Interviewer: The target is pyridine nucleotide-disulfide oxidoreductase from Klebsiella pneumoniae.

Target sequence: MVRSIRCNIQILGIPQAGSRTIVRDEPQGAIYFSLNADGRLTQLVAFNNARIVKLAKRWMAAGRDLSNVPLADPTFSLMSLR

Starting minibinder: DLEVTLRFYLPPKYIPIIKKATPPIIKEARKFGFKKVTIYFIDIDDDDDEEEEEEEGGNQKPAINFVYSIPALLLKLFQ

Backbone model:
């Protein structure tokens, strides 16, 4: 019996011209961060990762500057950000 | 069969705009081989719990080109 293969993609925000993308690999799937020139998160795309969505909502609401955060480094805990 | 669920978390003012892009988003997903495409639009300001326990079969990544195609399609709507 062939089972369906399912993929959940969470997309926060909208793309903006001039944004740069940073990719972070996690075991359950990649996270794509799009930052504007001010270092603020403009869009996020995540695979099978509802937890990062809650964090990213807070960052977007606060206008957090992520320029100096090592988003691509899987050894850096995103939970340590405020 | 390949299935994809897209969850768009958007400010309410953008939800109607992105809903109009649903046909081209579905066409793009089918181009990459997804047989079933489900799309949810979620108000980014809602405090809903979106964690689902049914992810047992979601063990494969879609093609990287598909992931980048969706933002590019949306960008064309906003120039």
């Amino acid at each position: 019996m062939v089972r369906s293969i399912r993929c959940n993609i969470q997309i926060l925000g909208i793309p903006q011209a001039g944004s740069r993308t940073i990719v972070r690999d996690e075991p359950q799937g990649a996270i794509y961060f799009s930052l504007n020139a001010d270092g603020r998160l403009t869009q996020l795309v995540a695979f099978n990762n509802a937890r990062i969505v809650k964090l990213a909502k807070r960052w977007m609401a606060a206008g957090r500057d992520l320029s100096n955060v090592p988003l691509a480094d899987p050894t850096f805990s995103l939970m340590s950000l405020r | 069969d390949l299935e994809v669920t897209l969850r768009f978390y958007l400010p309410p003012k953008y939800i109607p705009i992105i809903k109009k892009a649903t046909p081209p988003i579905i066409k793009e997903a089918r181009k990459f081989g997804f047989k079933k495409v489900t799309i949810y639009f979620i108000d980014i300001d809602d405090d809903d719990d979106e964690e689902e326990e049914e992810e047992e079969g979601g063990n494969q990544k879609p093609a990287i080109n598909f992931v980048y195609s969706i933002p590019a399609l949306l960008l064309k709507l906003f120039q």

The structures are computed, so every effect on binding is a prediction, not a measurement.

What happens when the binder takes p.Leu6Ile, p.Leu74Met and p.Leu75Tyr?

Designer: Predicted binding is about the same, so the starting design stays. In the binder's second helix, Met74 keeps target Pro15 and also reaches Ile11 and Ile14. However, neighboring Tyr75 loses target Gln16, and Ile6, on the binder's first strand, loses target Ile11. The gains and losses may cancel.

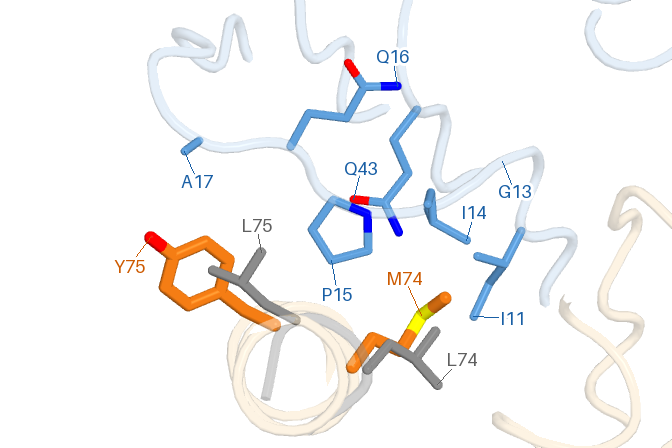
The mutations p.Leu74Met and p.Leu75Tyr near target Ile11, Ile14, Pro15 and Gln16, with old side chains gray, new ones orange and target residues blue. In every panel, a dashed line is a polar contact in that particular model; the text follows the consensus of the predictions, so the two can differ.

Interviewer: What about p.Asp46Gly, p.Glu50Ile and p.Lys61Phe?

Designer: They leave predicted binding essentially unchanged and are dropped. The binder's loop loses the backbone hydrogen bond between position 46 and target Lys57, which suggests that bond is dispensable here. Binder positions 50 and 61 have no lasting target contact before or after.

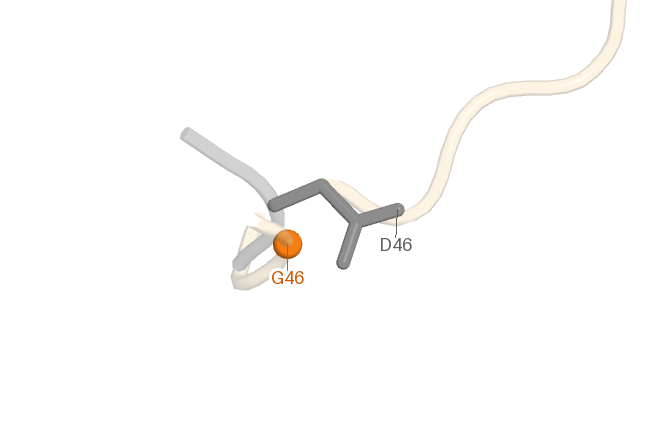
A close-up of p.Asp46Gly.

Interviewer: And p.Glu50Pro alone?

Designer: Predicted binding holds level, and the starting design remains. Proline removes a charge and restricts the backbone, but neither residue at this loop position settles against the target.

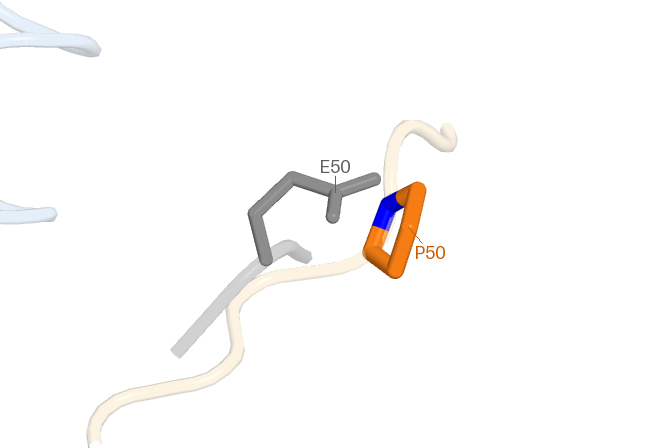
A close-up of p.Glu50Pro.

Interviewer: How do p.Pro62Ile, p.Val67Ile and p.Phe78Ile fare?

Designer: There is no real change in predicted binding, so none is kept. All lie in the binder's second helix. Ile62 gives up proline's contacts with target Cys7 and Phe47, while Ile67 keeps target Phe47 and trades Tyr32 for Ile9 and Val45. Binder Ile78 still meets target Ile14, so that contact needs no aromatic ring.

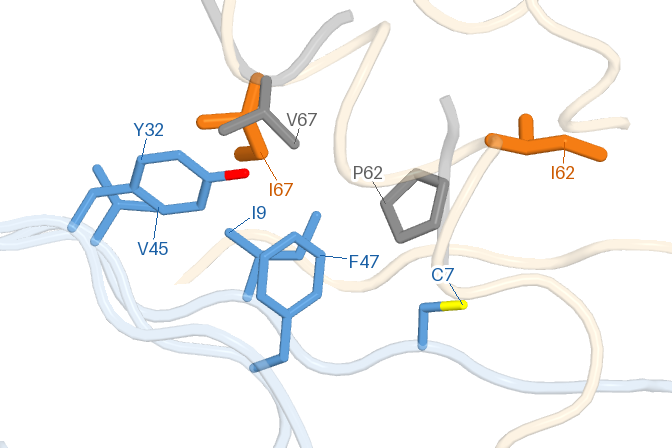
The mutations p.Val67Ile and p.Pro62Ile with target Cys7, Ile9, Tyr32, Val45 and Phe47.

Interviewer: The next round brings p.Tyr14Val, p.Val67Leu and p.Leu74Asn. What follows?

Designer: Predicted binding is similar, although the binder shifts position, and these are set aside. In its first helix, the smaller Val14 only grazes target Ile14, where tyrosine rests firmly. Binder Leu67 exchanges target Tyr32 for Ile9 while keeping Phe47, and binder Asn74 stays against target Pro15 despite being polar.

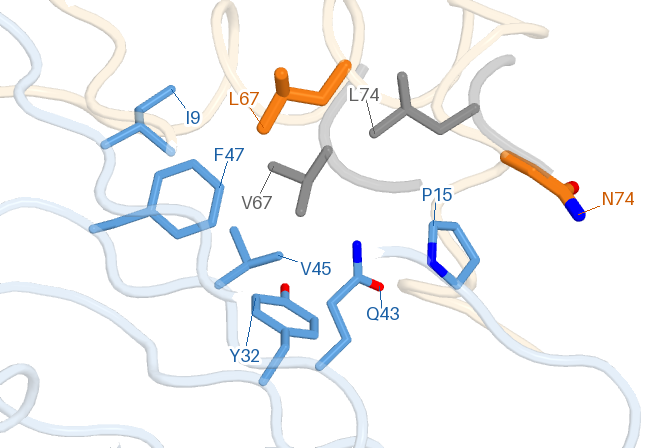
The mutations p.Val67Leu and p.Leu74Asn with target Ile9, Pro15, Tyr32 and Phe47.

Interviewer: What do p.Asp46Glu, p.Glu54Asp and p.Pro71Asn do?

Designer: Predicted binding is much stronger, and this becomes the best design so far. In the binder's second helix, Pro71 simply rests against target Pro15 and Gln43. Asn71 keeps the Pro15 contact and forms a hydrogen bond to that glutamine. In the binder's loop, Glu46 retains the backbone hydrogen bond to target Lys57, and position 54 stays clear of the target. Binder Ile64 also gains target Phe47 and binder Val67 gains target Ile9, though some contacts elsewhere lapse.

Asn71 is a plausible cause, since its amide offers hydrogen bonding that proline's ring cannot, and removing proline may relax the helix. But the mutations arrive together, so none can take the credit alone. All three carry forward.

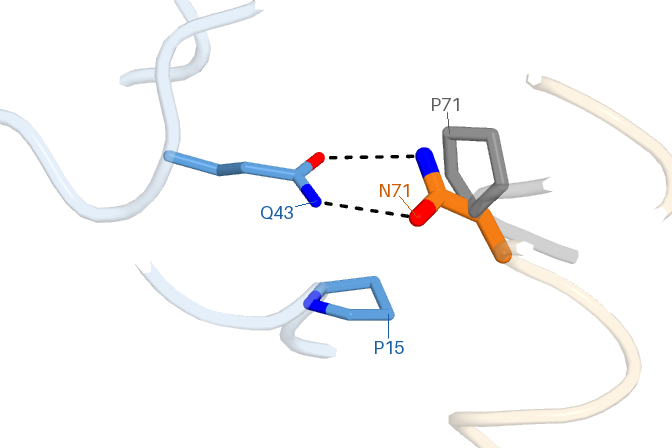
The mutation p.Pro71Asn with target Pro15 and Gln43.

Interviewer: On that background, what does p.Leu75Gln do?

Designer: It makes little difference to predicted binding, so leucine stays. At this helix position, leucine touches target Pro15 and Gln16, while the polar glutamine keeps only Pro15. The lost contact apparently contributes little.

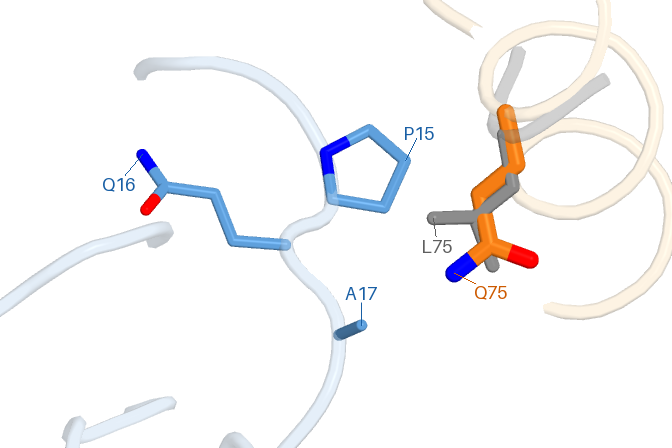
The mutation p.Leu75Gln with target Pro15, Gln16 and Ala17.

Interviewer: And p.Asp49Glu?

Designer: Predicted binding is much as before, and the mutation is not kept. In the best design so far, this loop aspartate only brushes target Lys54. Glutamate has the same charge and more reach, yet finds no stable partner.

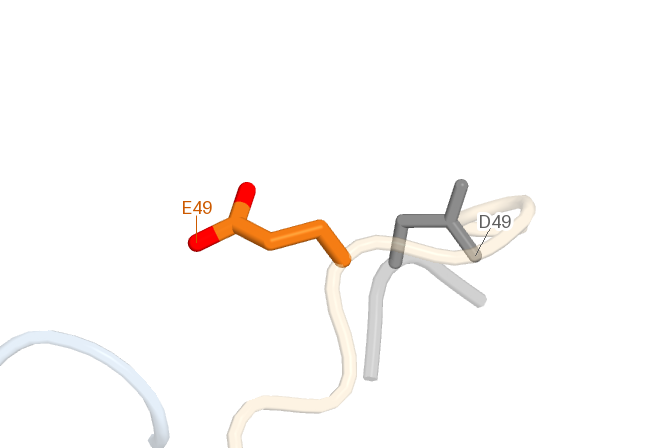
The mutation p.Asp49Glu, with the old binder laid onto the new pose.

Interviewer: What comes of p.Glu3Ala, p.Glu51Leu and p.Val67Arg?

Designer: Predicted binding is weaker, so they are discarded. On the binder's strand, Glu3 forms a hydrogen bond to target Ser4 and a salt bridge with target Arg6. Alanine loses both, though its backbone still pairs with target Ile5 and Cys7. Binder Arg67 leaves target Ile9 and lies against Tyr32, Val45 and Phe47, while binder Ile64 loses those aromatic partners. In the loop, Leu51 gives up only a faint contact with target Arg51.

The missing salt bridge or the charge on a hydrophobic patch could each be responsible, and this round cannot separate them.

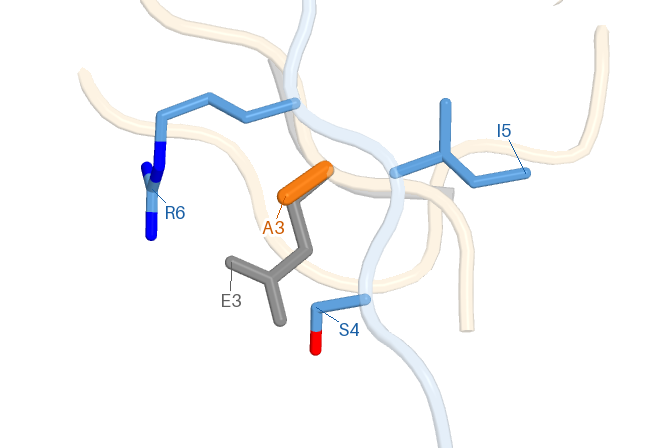
The mutation p.Glu3Ala with target Ser4, Ile5 and Arg6.

Interviewer: How about p.Glu46Ser?

Designer: Predicted binding stays level, and Glu46 is retained. Serine preserves the loop's hydrogen bond to target Lys57, as one might expect of a bond made through the backbone.

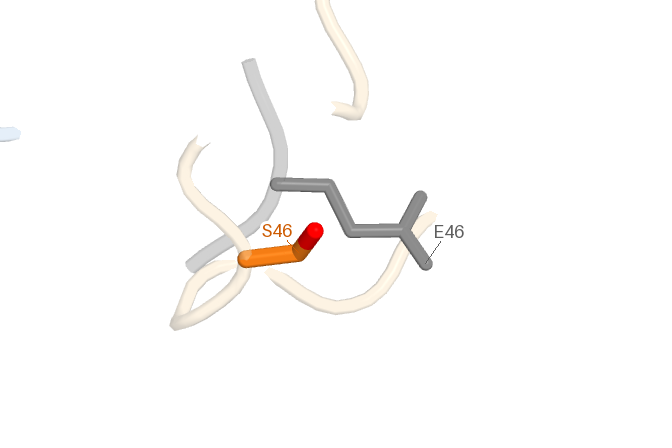
A close-up of p.Glu46Ser.

Interviewer: What is the effect of p.Lys27Arg, p.Asp54Glu and p.Gln60Glu?

Designer: Together they leave predicted binding about where it is, and none carries forward. Arg27, in the binder's first helix, stays off the target just as lysine does. In the loop, Glu54 now skims target Arg6 and Asn8, and Glu60 leans on target Phe47. A charged side chain may gain little from that nonpolar ring.

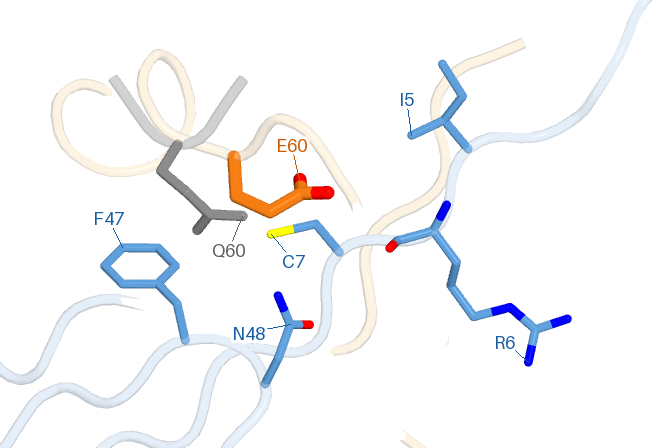
The mutation p.Gln60Glu with target Ile5, Arg6, Cys7, Phe47 and Asn48.

Interviewer: And p.Leu6Ile, p.Arg7Glu and p.Glu55Met?

Designer: Predicted binding is again comparable, so the best design so far stands. On the binder's strand, Ile6 switches from target Ile9 to Ile11. Glu7 beside it adds a hydrogen bond to target Gln10 and keeps the backbone pairing with Ile9 and Ile11, which may be why the charge reversal is tolerated. In the loop, Met55 meets target Asn48 in place of a glancing contact with Arg6.

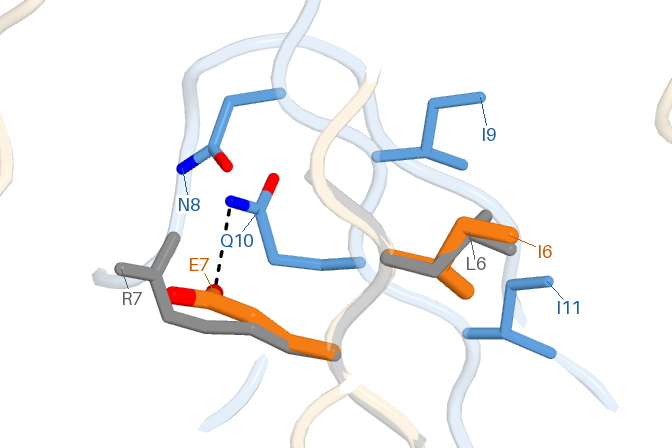
The mutations p.Arg7Glu and p.Leu6Ile with target Asn8, Ile9, Gln10 and Ile11.

Interviewer: What happens with p.Leu6Tyr, p.Tyr14Arg and p.Leu75Tyr?

Designer: This set gives weaker predicted binding and is dropped. Binder Tyr6 still touches target Ile9, and binder Arg14 target Ile14, but binder Tyr75 loses target Pro15 and Gln16. The binder shifts, making some new contacts while its Leu10, Ile64 and Val67 separate from target Gly13, Phe47 and Ile9, respectively. A bulky ring at position 6 may push the helix away, but no mutation is isolated here.

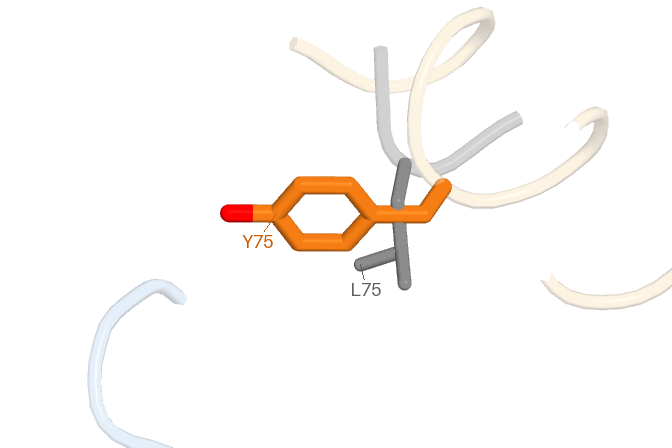
The mutation p.Leu75Tyr, with the old binder laid onto the new pose.

Interviewer: What does p.Gln60Leu do?

Designer: Predicted binding is stronger, making this the best design so far. The loop glutamine has no persistent target contact, whereas leucine lightly touches target Ile5 and Cys7. Binder Ile70 also gains target Ile11, while binder Ile64 loses target Tyr32.

This single mutation earns the credit. A nonpolar side chain may suit this hydrophobic neighborhood better than glutamine or the earlier glutamate, though such faint contacts do not fully explain the gain.

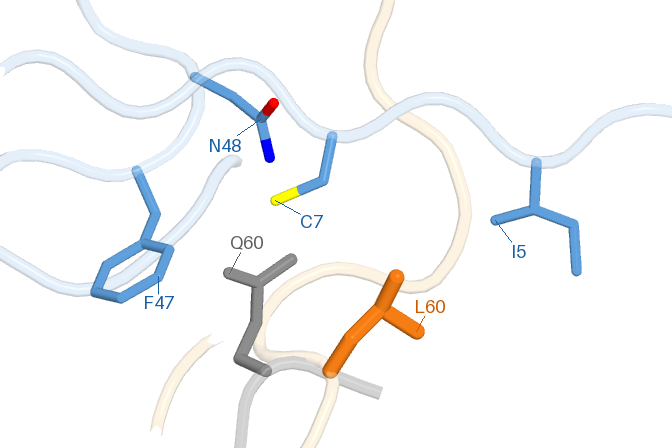
The mutation p.Gln60Leu with target Ile5, Cys7, Phe47 and Asn48.

Interviewer: How does p.Leu74Met fare by itself?

Designer: Predicted binding hardly moves, so leucine stays. The longer, flexible methionine reaches from the helix to target Ile14 as well as Pro15, but the wider contact brings no evident benefit.

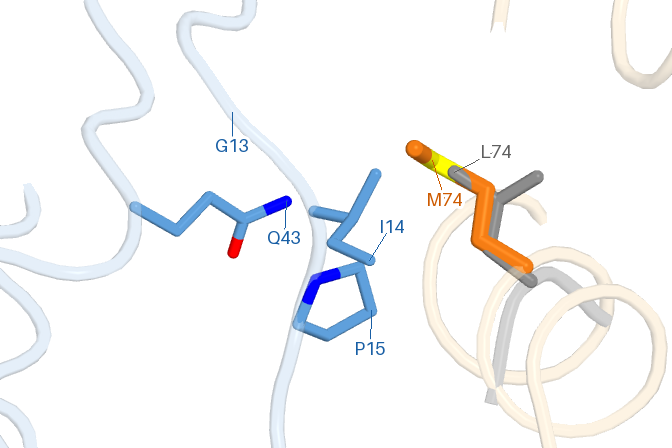
The mutation p.Leu74Met with target Gly13, Ile14, Pro15 and Gln43.

Interviewer: And p.Tyr14Lys?

Designer: Predicted binding is effectively unchanged, and tyrosine remains. Lysine still lies against target Ile14, probably using the hydrocarbon part of its side chain. Binder Ile44 loses a backbone hydrogen bond to target Lys57 without apparent cost.

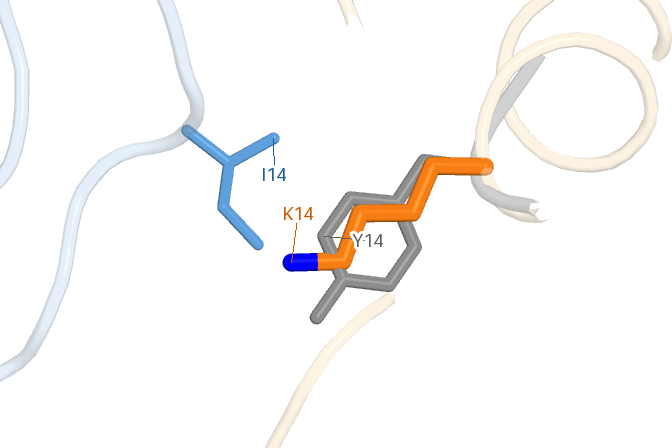
The mutation p.Tyr14Lys with target Ile14.

Interviewer: Which design is best overall?

Designer: The one carrying p.Asp46Glu, p.Glu54Asp, p.Gln60Leu and p.Pro71Asn. Its predicted binding is much stronger than that of the starting design, and its interface is modeled with confidence.

Final sequence: DLEVTLRFYLPPKYIPIIKKATPPIIKEARKFGFKKVTIYFIDIDEDDDEEEEDEEGGNLKPAINFVYSINALLLKLFQ

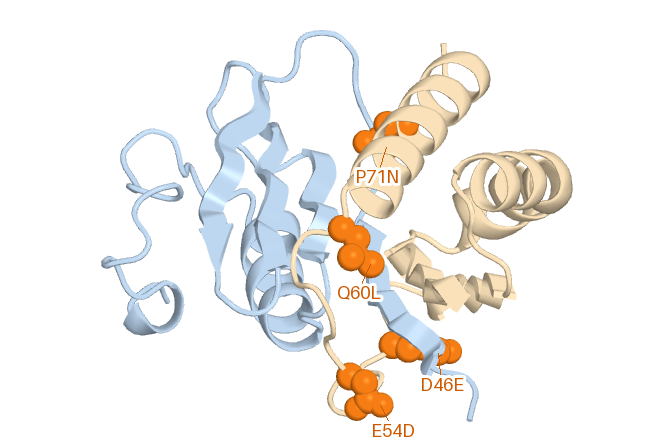
The whole final complex, with the target pale blue, the binder pale orange and side chains that differ from the start as orange spheres.

Interviewer: What does this target want from a binder?

Designer: The predictions favor a strand, binder residues 1 to 9, whose backbone pairs with the target from Arg3 to Gly13. Its hydrophobic Leu2, Val4, Leu6 and Phe8 cover target Ile5, Ile9 and Ile11, its Tyr9 meets target Leu12 and Val53, and its Glu3 engages target Ser4 and Arg6.

They also favor a helix with nonpolar side chains at binder positions 63, 64, 67 and 70, facing target Ile9, Ile11, Val45 and Phe47. Leucine is favored at binder position 60, and asparagine at 71, bonded to target Gln43, belongs to the set with the largest predicted gain. Binder positions 14, 74, 75 and 78 cover the target's Ile14 to Ala17 loop and accept some variety, while single changes at binder loop positions 46, 49 and 50 matter little.

The predictions disfavor the combination that removes binder Glu3 and puts arginine at 67, and the one with tyrosines at 6 and 75 and arginine at 14. Each warning rests on grouped mutations, but together they suggest preserving the salt bridge and keeping charge and extra bulk out of the hydrophobic center of the interface.